The target is a cyclophilin-like domain-containing protein from Pseudomonadota: MKKLLSLLGLAFAFAACAPYSEAREMKVKITLDNQVHYATLADNPSARSLLEKMPFTLPLEDYAASEKIARPSFKLNTAGAPARYQGKPGDITYYAPWGNLALFYKGGPDAGGLIYLGKFDGDYSALNHAKTMTIDVAK

The starting antibody Fv, with heavy (HC) and light (LC) chains each numbered sequentially: VH: EVQLQQSGPELVKPGASVKISCKASVNTTGKYNVNWVKQSHGKSLEWIGRVDNYNGRTFYNQKFKGRVTLTVDRSSTTAHMELLSLTSEDSAVYYCGRWFKYSEKDYWGQGTSVTVSS VL: DIVMTQSPAIMSASLGERVTMTCTASSSVDSFAVHWYQQRPGSSPKLWIYSASSLESGVPGRFSGRGSGTSYSLTISSMEAEDAATYYCHQRSRDTVTFGGGTKLEIK

Here is the predicted structure of the unmutated complex.
């Protein structure tokens, strides 16, 4: 018991360094109008810079009958982002040329300056009609 | 390949209005913006505004707001620009252009010459 | 609106000469939103360089584009007769579009 508790104490010290595996799941809560949703953000500089701005609420506009856009007053970190991305249904992205978040409910073309941030974890059909978005870190 | 055909030249008097059409030669489906650009003789290009084919939403250069109306046909084959209260400063070639926020492809009409003379 | 200021307004170059023209934005613009058009007299503008540095199909390799933020340039490594035209920079940031005043490139 005494030796086992000492080894468990040391193991807990090393296990405290292992929170990196849970940190890979960057979960966020997205409220679309009055409906709560969840999404998983990628582990990249752009997505991390979005997390630093949470919580916030923004109006949503429809663009091209394929995405909802939000126009934050802040810019995301685009350093090291791939040059192009093709938005897929359920994706949460940043379009650097316009400085907007783009939440796809239909697919879009491959576009320069589009950056993947994450995706909705489940049903995102409410996005088709959503007029506002509140986003915050999930607990 | 999309070809944009604009209506023919206009010769008008000061104070009149003009309505220029821009028609695609093929397939009217898909998502695009119709942009309008003014070029006075020997001058630079000046963006007038755009209309989005998928919802009819318009965006205008403030310089032209209140004098210009941009529309797109419900079939999305033809777009129009109407410019009111013309003066000699409005004498120019007017281009329509189709492009989309995410696309690196542009399609341009041949231009429509508008001459305002007393 | 973001103002695009081109310089020089008019320039001349001899055949084979290196040509550089500039475009300055009044505030920072993402390079993917900056494009260049070539226009010959009597013709519609043609997309020439897109996203600051990518050549449109059919554009000769002697052309290049550079820039980020507020500062952009178009370079012709060796002037050819067919390069005499007016070049416009242009930005598509947000819902509005602006063009530079143009650089008219002439053969000396």
């Amino acid at each position: 018991m005494k030796k086992l508790l000492s080894l468990l104490g040391l193991a807990f010290a090393f296990a405290a360094c292992a929170p990196y595996s849970e940190a890979r799941e960057m979960k966020v809560k997205i409220t679309l109008d009055n409906q709560v949703h969840y999404a998983t953000l990628a582990d990249n500089p752009s997505a991390r810079s979005l997390l630093e701005k949470m919580p916030f609420t923004l109006p949503l506009e429809d663009y091209a009958a394929s995405e909802k856009i939000a126009r934050p007053s802040f810019k995301l970190n685009t350093a090291g982002a791939p040059a192009r991305y093709q938005g897929k249904p359920g994706d949460i992205t940043y379009y650097a040329p316009w400085g907007n978040l783009a939440l796809f409910y239909k697919g879009g073309p491959d576009a320069g300056g589009l950056i993947y941030l994450g995706k909705f974890d489940g049903d995102y059909s409410a996005l088709n009609h959503a007029k506002t978005m509140t986003i915050d870190v999930a607990k | 390949e999309v070809q944009l055909q604009q209506s023919g030249p206009e010769l008008v008097k000061p104070g009149a209005s003009v309505k220029i059409s821009c028609k695609a030669s093929v397939n009217t489906t898909g998502k695009y913006n119709v942009n309008w650009v003014k070029q006075s003789h020997g001058k630079s290009l000046e963006w007038i505004g755009r209309v989005d084919n998928y919802n009819g939403r318009t965006f205008y250069n403030q310089k032209f707001k209140g004098r210009v109306t941009l529309t797109v046909d419900r079939s999305s084959t033809t777009a129009h620009m109407e410019l009111l209260s013309l003066t000699s400063e409005d004498s120019a070639v007017y281009y329509c252009g189709r492009w989309f926020k995410y696309s690196e492809k542009d399609y341009w009409g041949q231009g429509t010459s508008v001459t305002v003379s007393s | 609106d973001i103002v695009m200021t081109q310089s020089p307004a008019i320039m001349s170059a001899s055949l084979g000469e290196r040509v550089t023209m500039t475009c300055t934005a009044s505030s920072s613009v993402d390079s993917f939103a900056v494009h260049w058009y070539q226009q010959r007299p009597g013709s519609s503008p043609k997309l020439w360089i897109y996203s600051a540095s990518s050549l449109e199909s059919g554009v000769p390799g002697r052309f290049s584009g550079r820039g980020s933020g507020t500062s952009y340039s178009l370079t012709i490594s060796s002037m050819e007769a067919e390069d005499a035209a007016t070049y416009y920079c242009h930005q598509r940031s947000r819902d509005t579009v602006t063009f530079g005043g143009g650089t008219k490139l002439e053969i000396k």

All structures and changes in binding described here are predicted, not measured.

## Design 1

What follows from changing HC Lys101 to Tyr and HC Glu104 to Asp?

Computed binding goes down, so the starting design remains the template, the best so far. HC Tyr101 hydrogen-bonds to target Glu67 but gives up lysine's salt bridge there and its hydrogen bond to target Asn100. HC Asp104 loses the salt bridge to target Arg84, perhaps because it is shorter.

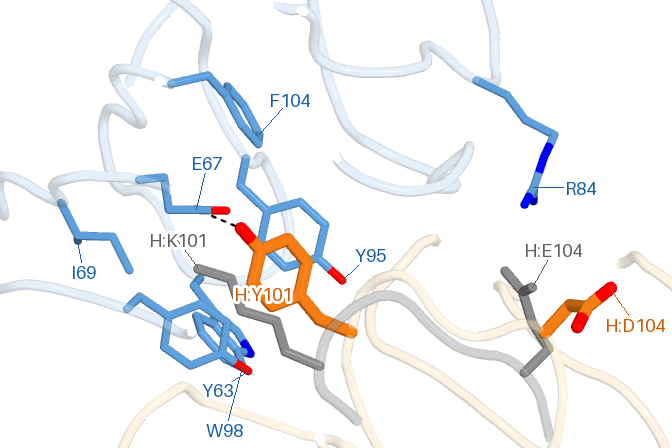
HC Lys101 to Tyr and HC Glu104 to Asp, old side chains gray and new orange, with target Glu67, Arg84 and Tyr95 in blue. In every panel, a dashed line is a polar contact in that particular model; the text counts only contacts that most of the models share.

## Design 2

How do HC Tyr54 to Phe and HC Phe100 to Leu fare?

Predicted binding is about the same, and the template stays. HC Phe54 still rests against target Tyr63 and Ala64, while HC Leu100 lets go of both, suggesting that the ring at HC 100 contributes little.

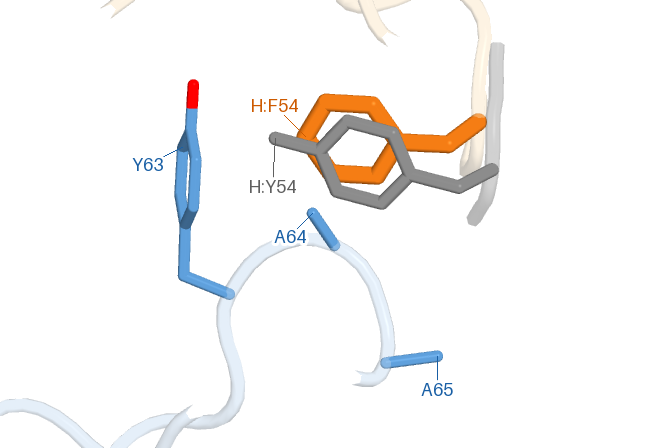
HC Tyr54 to Phe beside target Tyr63 and Ala64.

## Design 3

What about HC Tyr54 to Asn with LC Arg94 to Thr?

The predicted loss is large. In the template, HC Tyr54 lies against target Tyr63 and Ala64, and LC Arg94 sits near the like-charged target Arg71. The variant cannot be placed reliably, so its contacts offer no explanation.

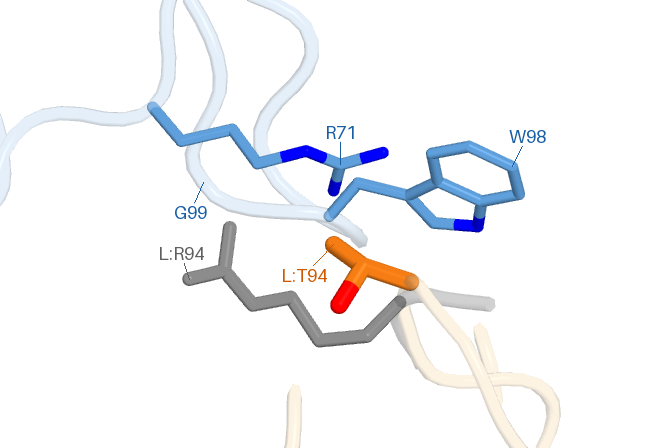
LC Arg94 to Thr, overlaid on the template's pose, near target Arg71 and Trp98.

## Design 4

What comes of HC Phe100 to Trp and HC Tyr102 to Ile?

The modelled interaction gets much weaker, with no dependable pose. HC Tyr102 hydrogen-bonds to target Glu67 and nestles among target Tyr95, Phe104, Pro109 and Ala111. Isoleucine has neither ring nor hydroxyl, a plausible cost, though the bulkier tryptophan may also matter.

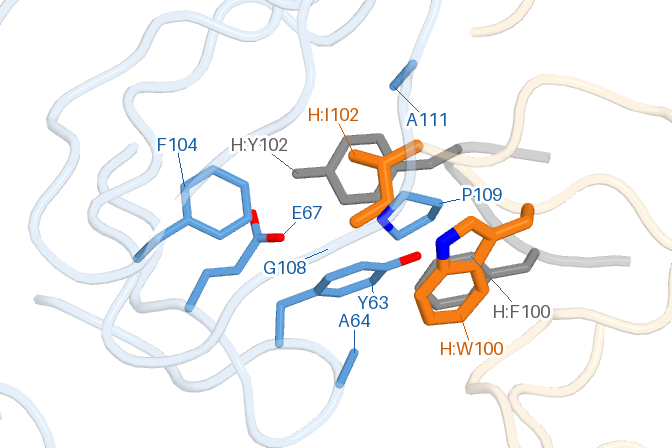
HC Tyr102 to Ile and HC Phe100 to Trp, with target Tyr63, Glu67 and Pro109.

## Design 5

And if HC Tyr102 to Ile accompanies HC Lys31 to Val?

Computed binding falls steeply. HC Val31 loses lysine's hydrogen bond to the backbone of target Ala64, neither new residue keeps a stable contact, and the antibody sits differently. The replacement shared with design 4 is suspect, but is never tested alone.

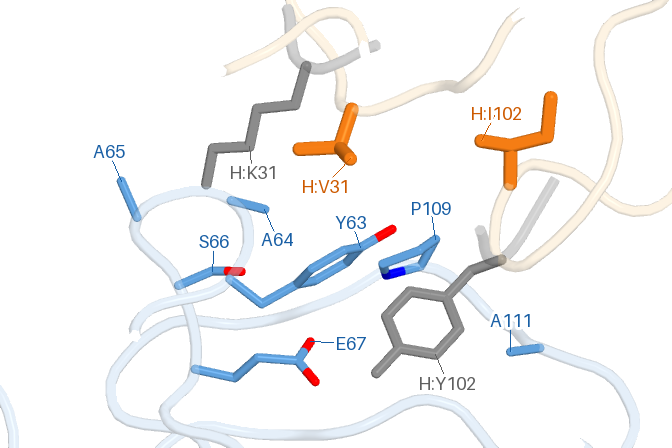
HC Tyr102 to Ile and HC Lys31 to Val, with target Ala64, Glu67 and Pro109.

## Design 6

What do HC Arg57 to His and HC Tyr102 to Phe do?

They bring a predicted loss. The salt bridge from HC 57 to target Glu61 disappears. In a shifted pose, HC Phe102 touches only target Tyr63 and has no hydroxyl to offer target Glu67. Either missing polar link could contribute.

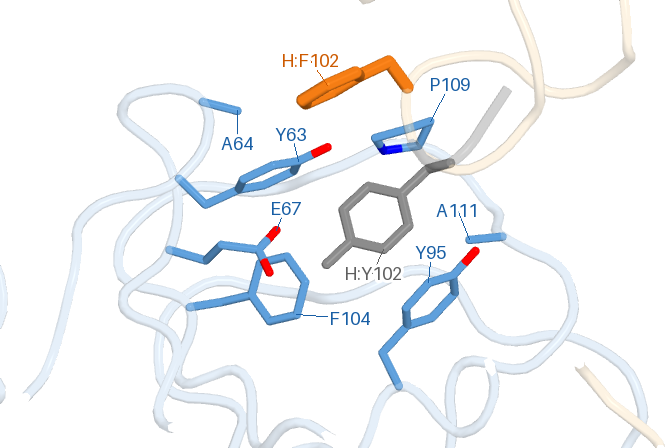
HC Tyr102 to Phe among target Tyr63, Glu67 and Tyr95.

## Design 7

Where do HC Glu104 to Arg and LC Arg94 to Lys lead?

To a much weaker modelled interaction. The pose is too uncertain to read, but HC Glu104 normally pairs with target Arg84, so reversing its charge may turn attraction into repulsion. LC 94 stays positive.

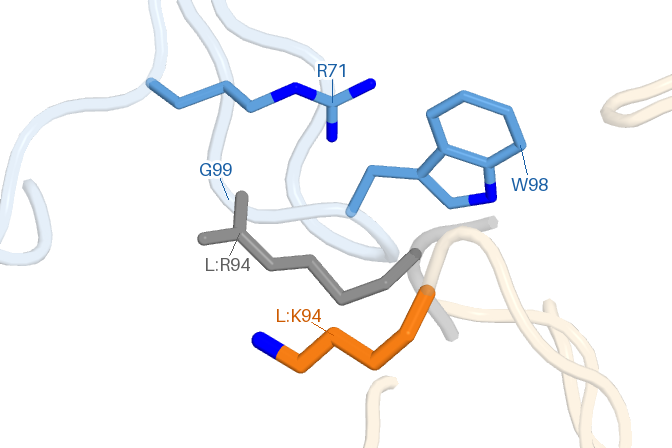
LC Arg94 to Lys, overlaid on the template's pose, near target Arg71 and Trp98.

## Design 8

What if HC Tyr102 to Trp joins LC Arg94 to Lys?

Computed binding goes far down, and no trustworthy pose emerges. Tryptophan may be too large for tyrosine's niche beside target Glu67 and Pro109, although the lysine, also present in design 7, cannot be cleared.

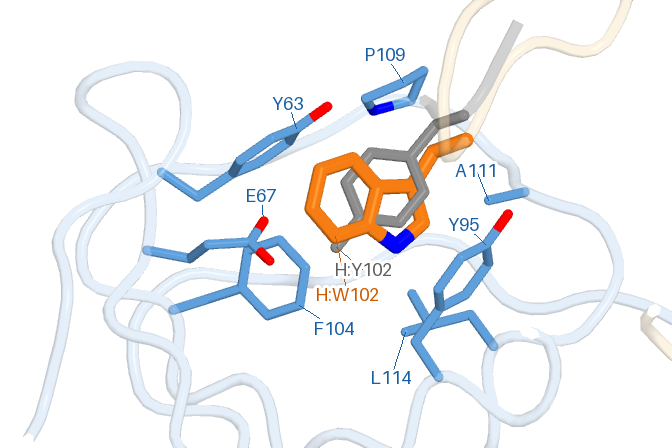
HC Tyr102 to Trp among target Glu67, Phe104 and Pro109.

## Design 9

What is the effect of HC Phe100 to Asp with LC Ala33 to Gly?

Computed binding goes up, and this becomes the template. HC Asp100 only grazes target Tyr63, where phenylalanine leaned on it and Ala64. New hydrogen bonds link HC Asn33 to target Tyr63 and HC Tyr54 to the backbone of target Ala64. Removing the ring may let these neighbours settle. LC 33 just brushes target Pro97 before and after, but its share cannot be separated.

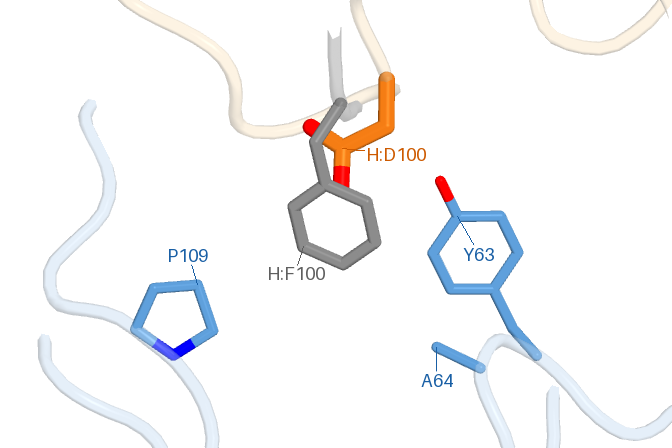
HC Phe100 to Asp beside target Tyr63 and Ala64.

## Design 10

How does HC Lys101 to Tyr fare alongside LC Arg94 to Glu?

The modelled interaction gets stronger, and both replacements join the template. As the pose shifts, HC Tyr101 keeps lysine's packing against target Tyr63, Tyr95 and Trp98, adds Ile69, and hydrogen-bonds to target Glu67 and Asn100. LC 94 trades a salt bridge with target Glu61 for one with target Lys75, and no longer holds a positive charge near target Arg71. The same tyrosine appears in design 1, so its partners probably matter.

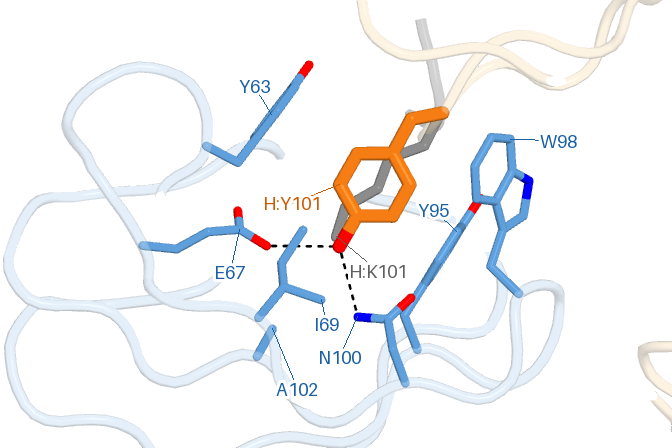
HC Lys101 to Tyr among target Glu67, Ile69, Trp98 and Asn100.

## Design 11

What happens with HC Tyr54 to Phe and HC Tyr102 to Phe?

A large predicted loss follows. HC Phe54 keeps target Trp98 but leaves target Glu61. HC Phe102 retains its packing yet loses the hydrogen bond to target Glu67. Since design 2 tolerates HC Phe54, albeit on an earlier template, the hydroxyl at HC 102 seems the more important.

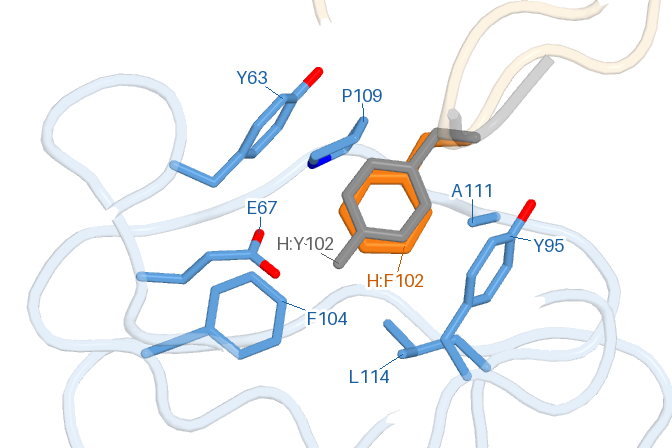
HC Tyr102 to Phe with target Glu67, Tyr95 and Pro109.

## Design 12

What about HC Tyr32 to Asn and LC Phe32 to Ile?

The modelled interaction weakens greatly. HC Tyr32 only skims target Trp98, whereas LC Phe32 covers target Thr78, Ala96 and Gly113. A flat ring may suit those small residues, but without a reliable new pose the cause stays open.

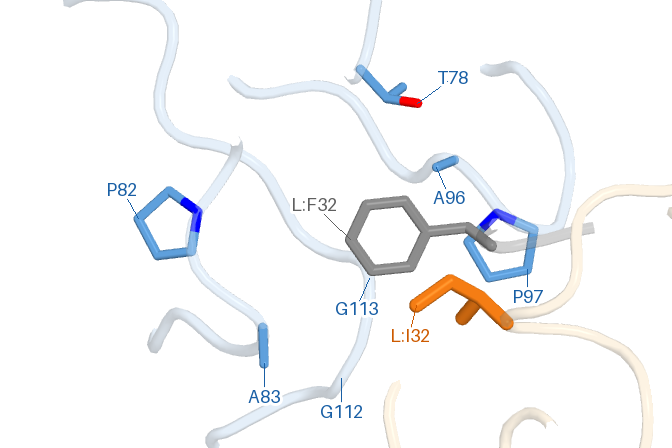
LC Phe32 to Ile near target Thr78, Ala96 and Gly113.

## Design 13

What results from HC Arg57 to Gln and HC Tyr101 to Ile?

Computed binding goes down. HC Gln57 removes a positive charge near target Arg71. HC Ile101 still meets target Tyr63, Tyr95 and Trp98, but loses Ile69 and the hydrogen bonds to target Glu67 and Asn100, which likely outweighs any relief from repulsion.

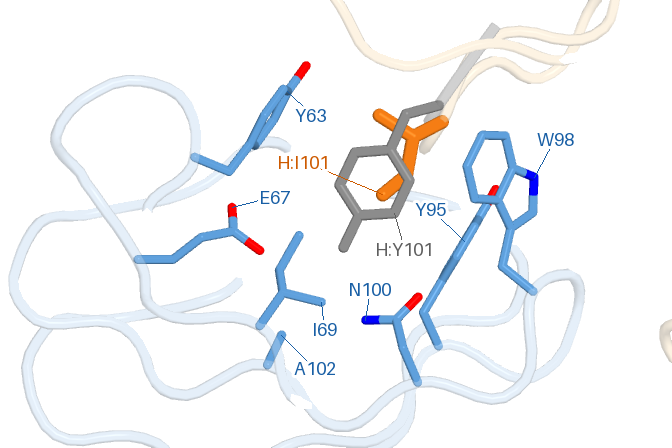
HC Tyr101 to Ile among target Glu67, Ile69 and Asn100.

## Design 14

How do HC Lys31 to Ile and HC Asp100 to Tyr turn out?

They give a large predicted loss and an unresolved pose. Branched isoleucine may not match lysine's reach across target Tyr63, Ile69 and Trp98, and tyrosine could crowd the spot where aspartate lightly touches target Trp98.

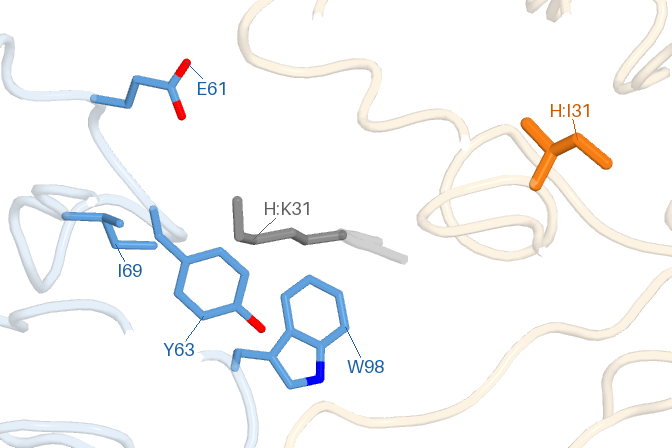
HC Lys31 to Ile, overlaid on the template's pose, with target Tyr63, Ile69 and Trp98.

## Design 15

What follows from HC Tyr101 to Lys with LC Arg92 to Trp?

The modelled interaction gets weaker, and the template stays. LC Trp92 gains contact with target Trp98, and HC Lys101 restores the salt bridge to target Glu67. However, the pose shifts, HC 101 loses target Ile69 and Asn100, and HC Lys31 slides back to target Ala64 and Ala65. Tyrosine may therefore help hold the template's pose.

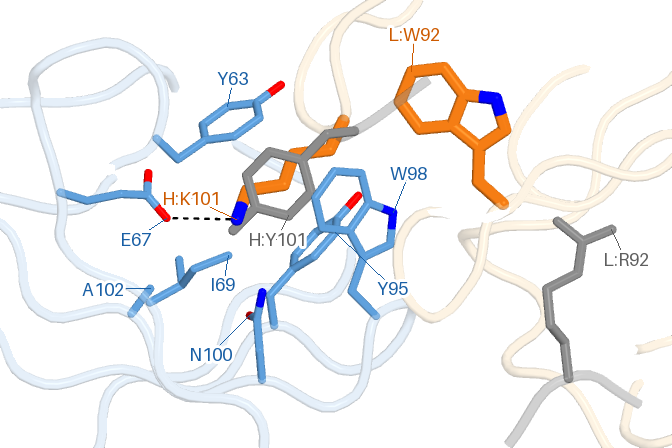
HC Tyr101 to Lys and LC Arg92 to Trp, with target Glu67, Ile69 and Trp98.

## What does this target want?

Design 10 is the best overall, with a large predicted gain over the start. It carries HC Phe100 to Asp, HC Lys101 to Tyr, LC Ala33 to Gly and LC Arg94 to Glu: VH: EVQLQQSGPELVKPGASVKISCKASVNTTGKYNVNWVKQSHGKSLEWIGRVDNYNGRTFYNQKFKGRVTLTVDRSSTTAHMELLSLTSEDSAVYYCGRWDYYSEKDYWGQGTSVTVSS VL: DIVMTQSPAIMSASLGERVTMTCTASSSVDSFGVHWYQQRPGSSPKLWIYSASSLESGVPGRFSGRGSGTSYSLTISSMEAEDAATYYCHQRSEDTVTFGGGTKLEIK

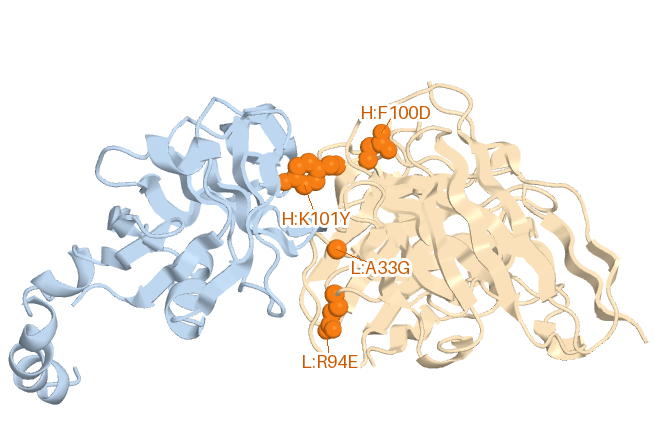
The final complex, target pale blue and binder pale orange, with side chains that differ from the start as orange spheres.

The predictions favor tyrosines at HC 101 and 102, with rings against target Tyr63 and Tyr95 and hydrogen bonds to target Glu67. Around them, they favor a long side chain at HC 31, rings at HC 54 and LC 32, and a small residue such as aspartate at HC 100. Acidic residues at HC 104, LC 94 and LC 95 pair with target Arg84, Lys75 and Arg71, respectively.

Because replacements come in pairs, these preferences are inferences. The predictions argue most consistently against replacing HC Tyr102, even with another aromatic residue, and also discourage shortening HC Glu104 or reversing its charge.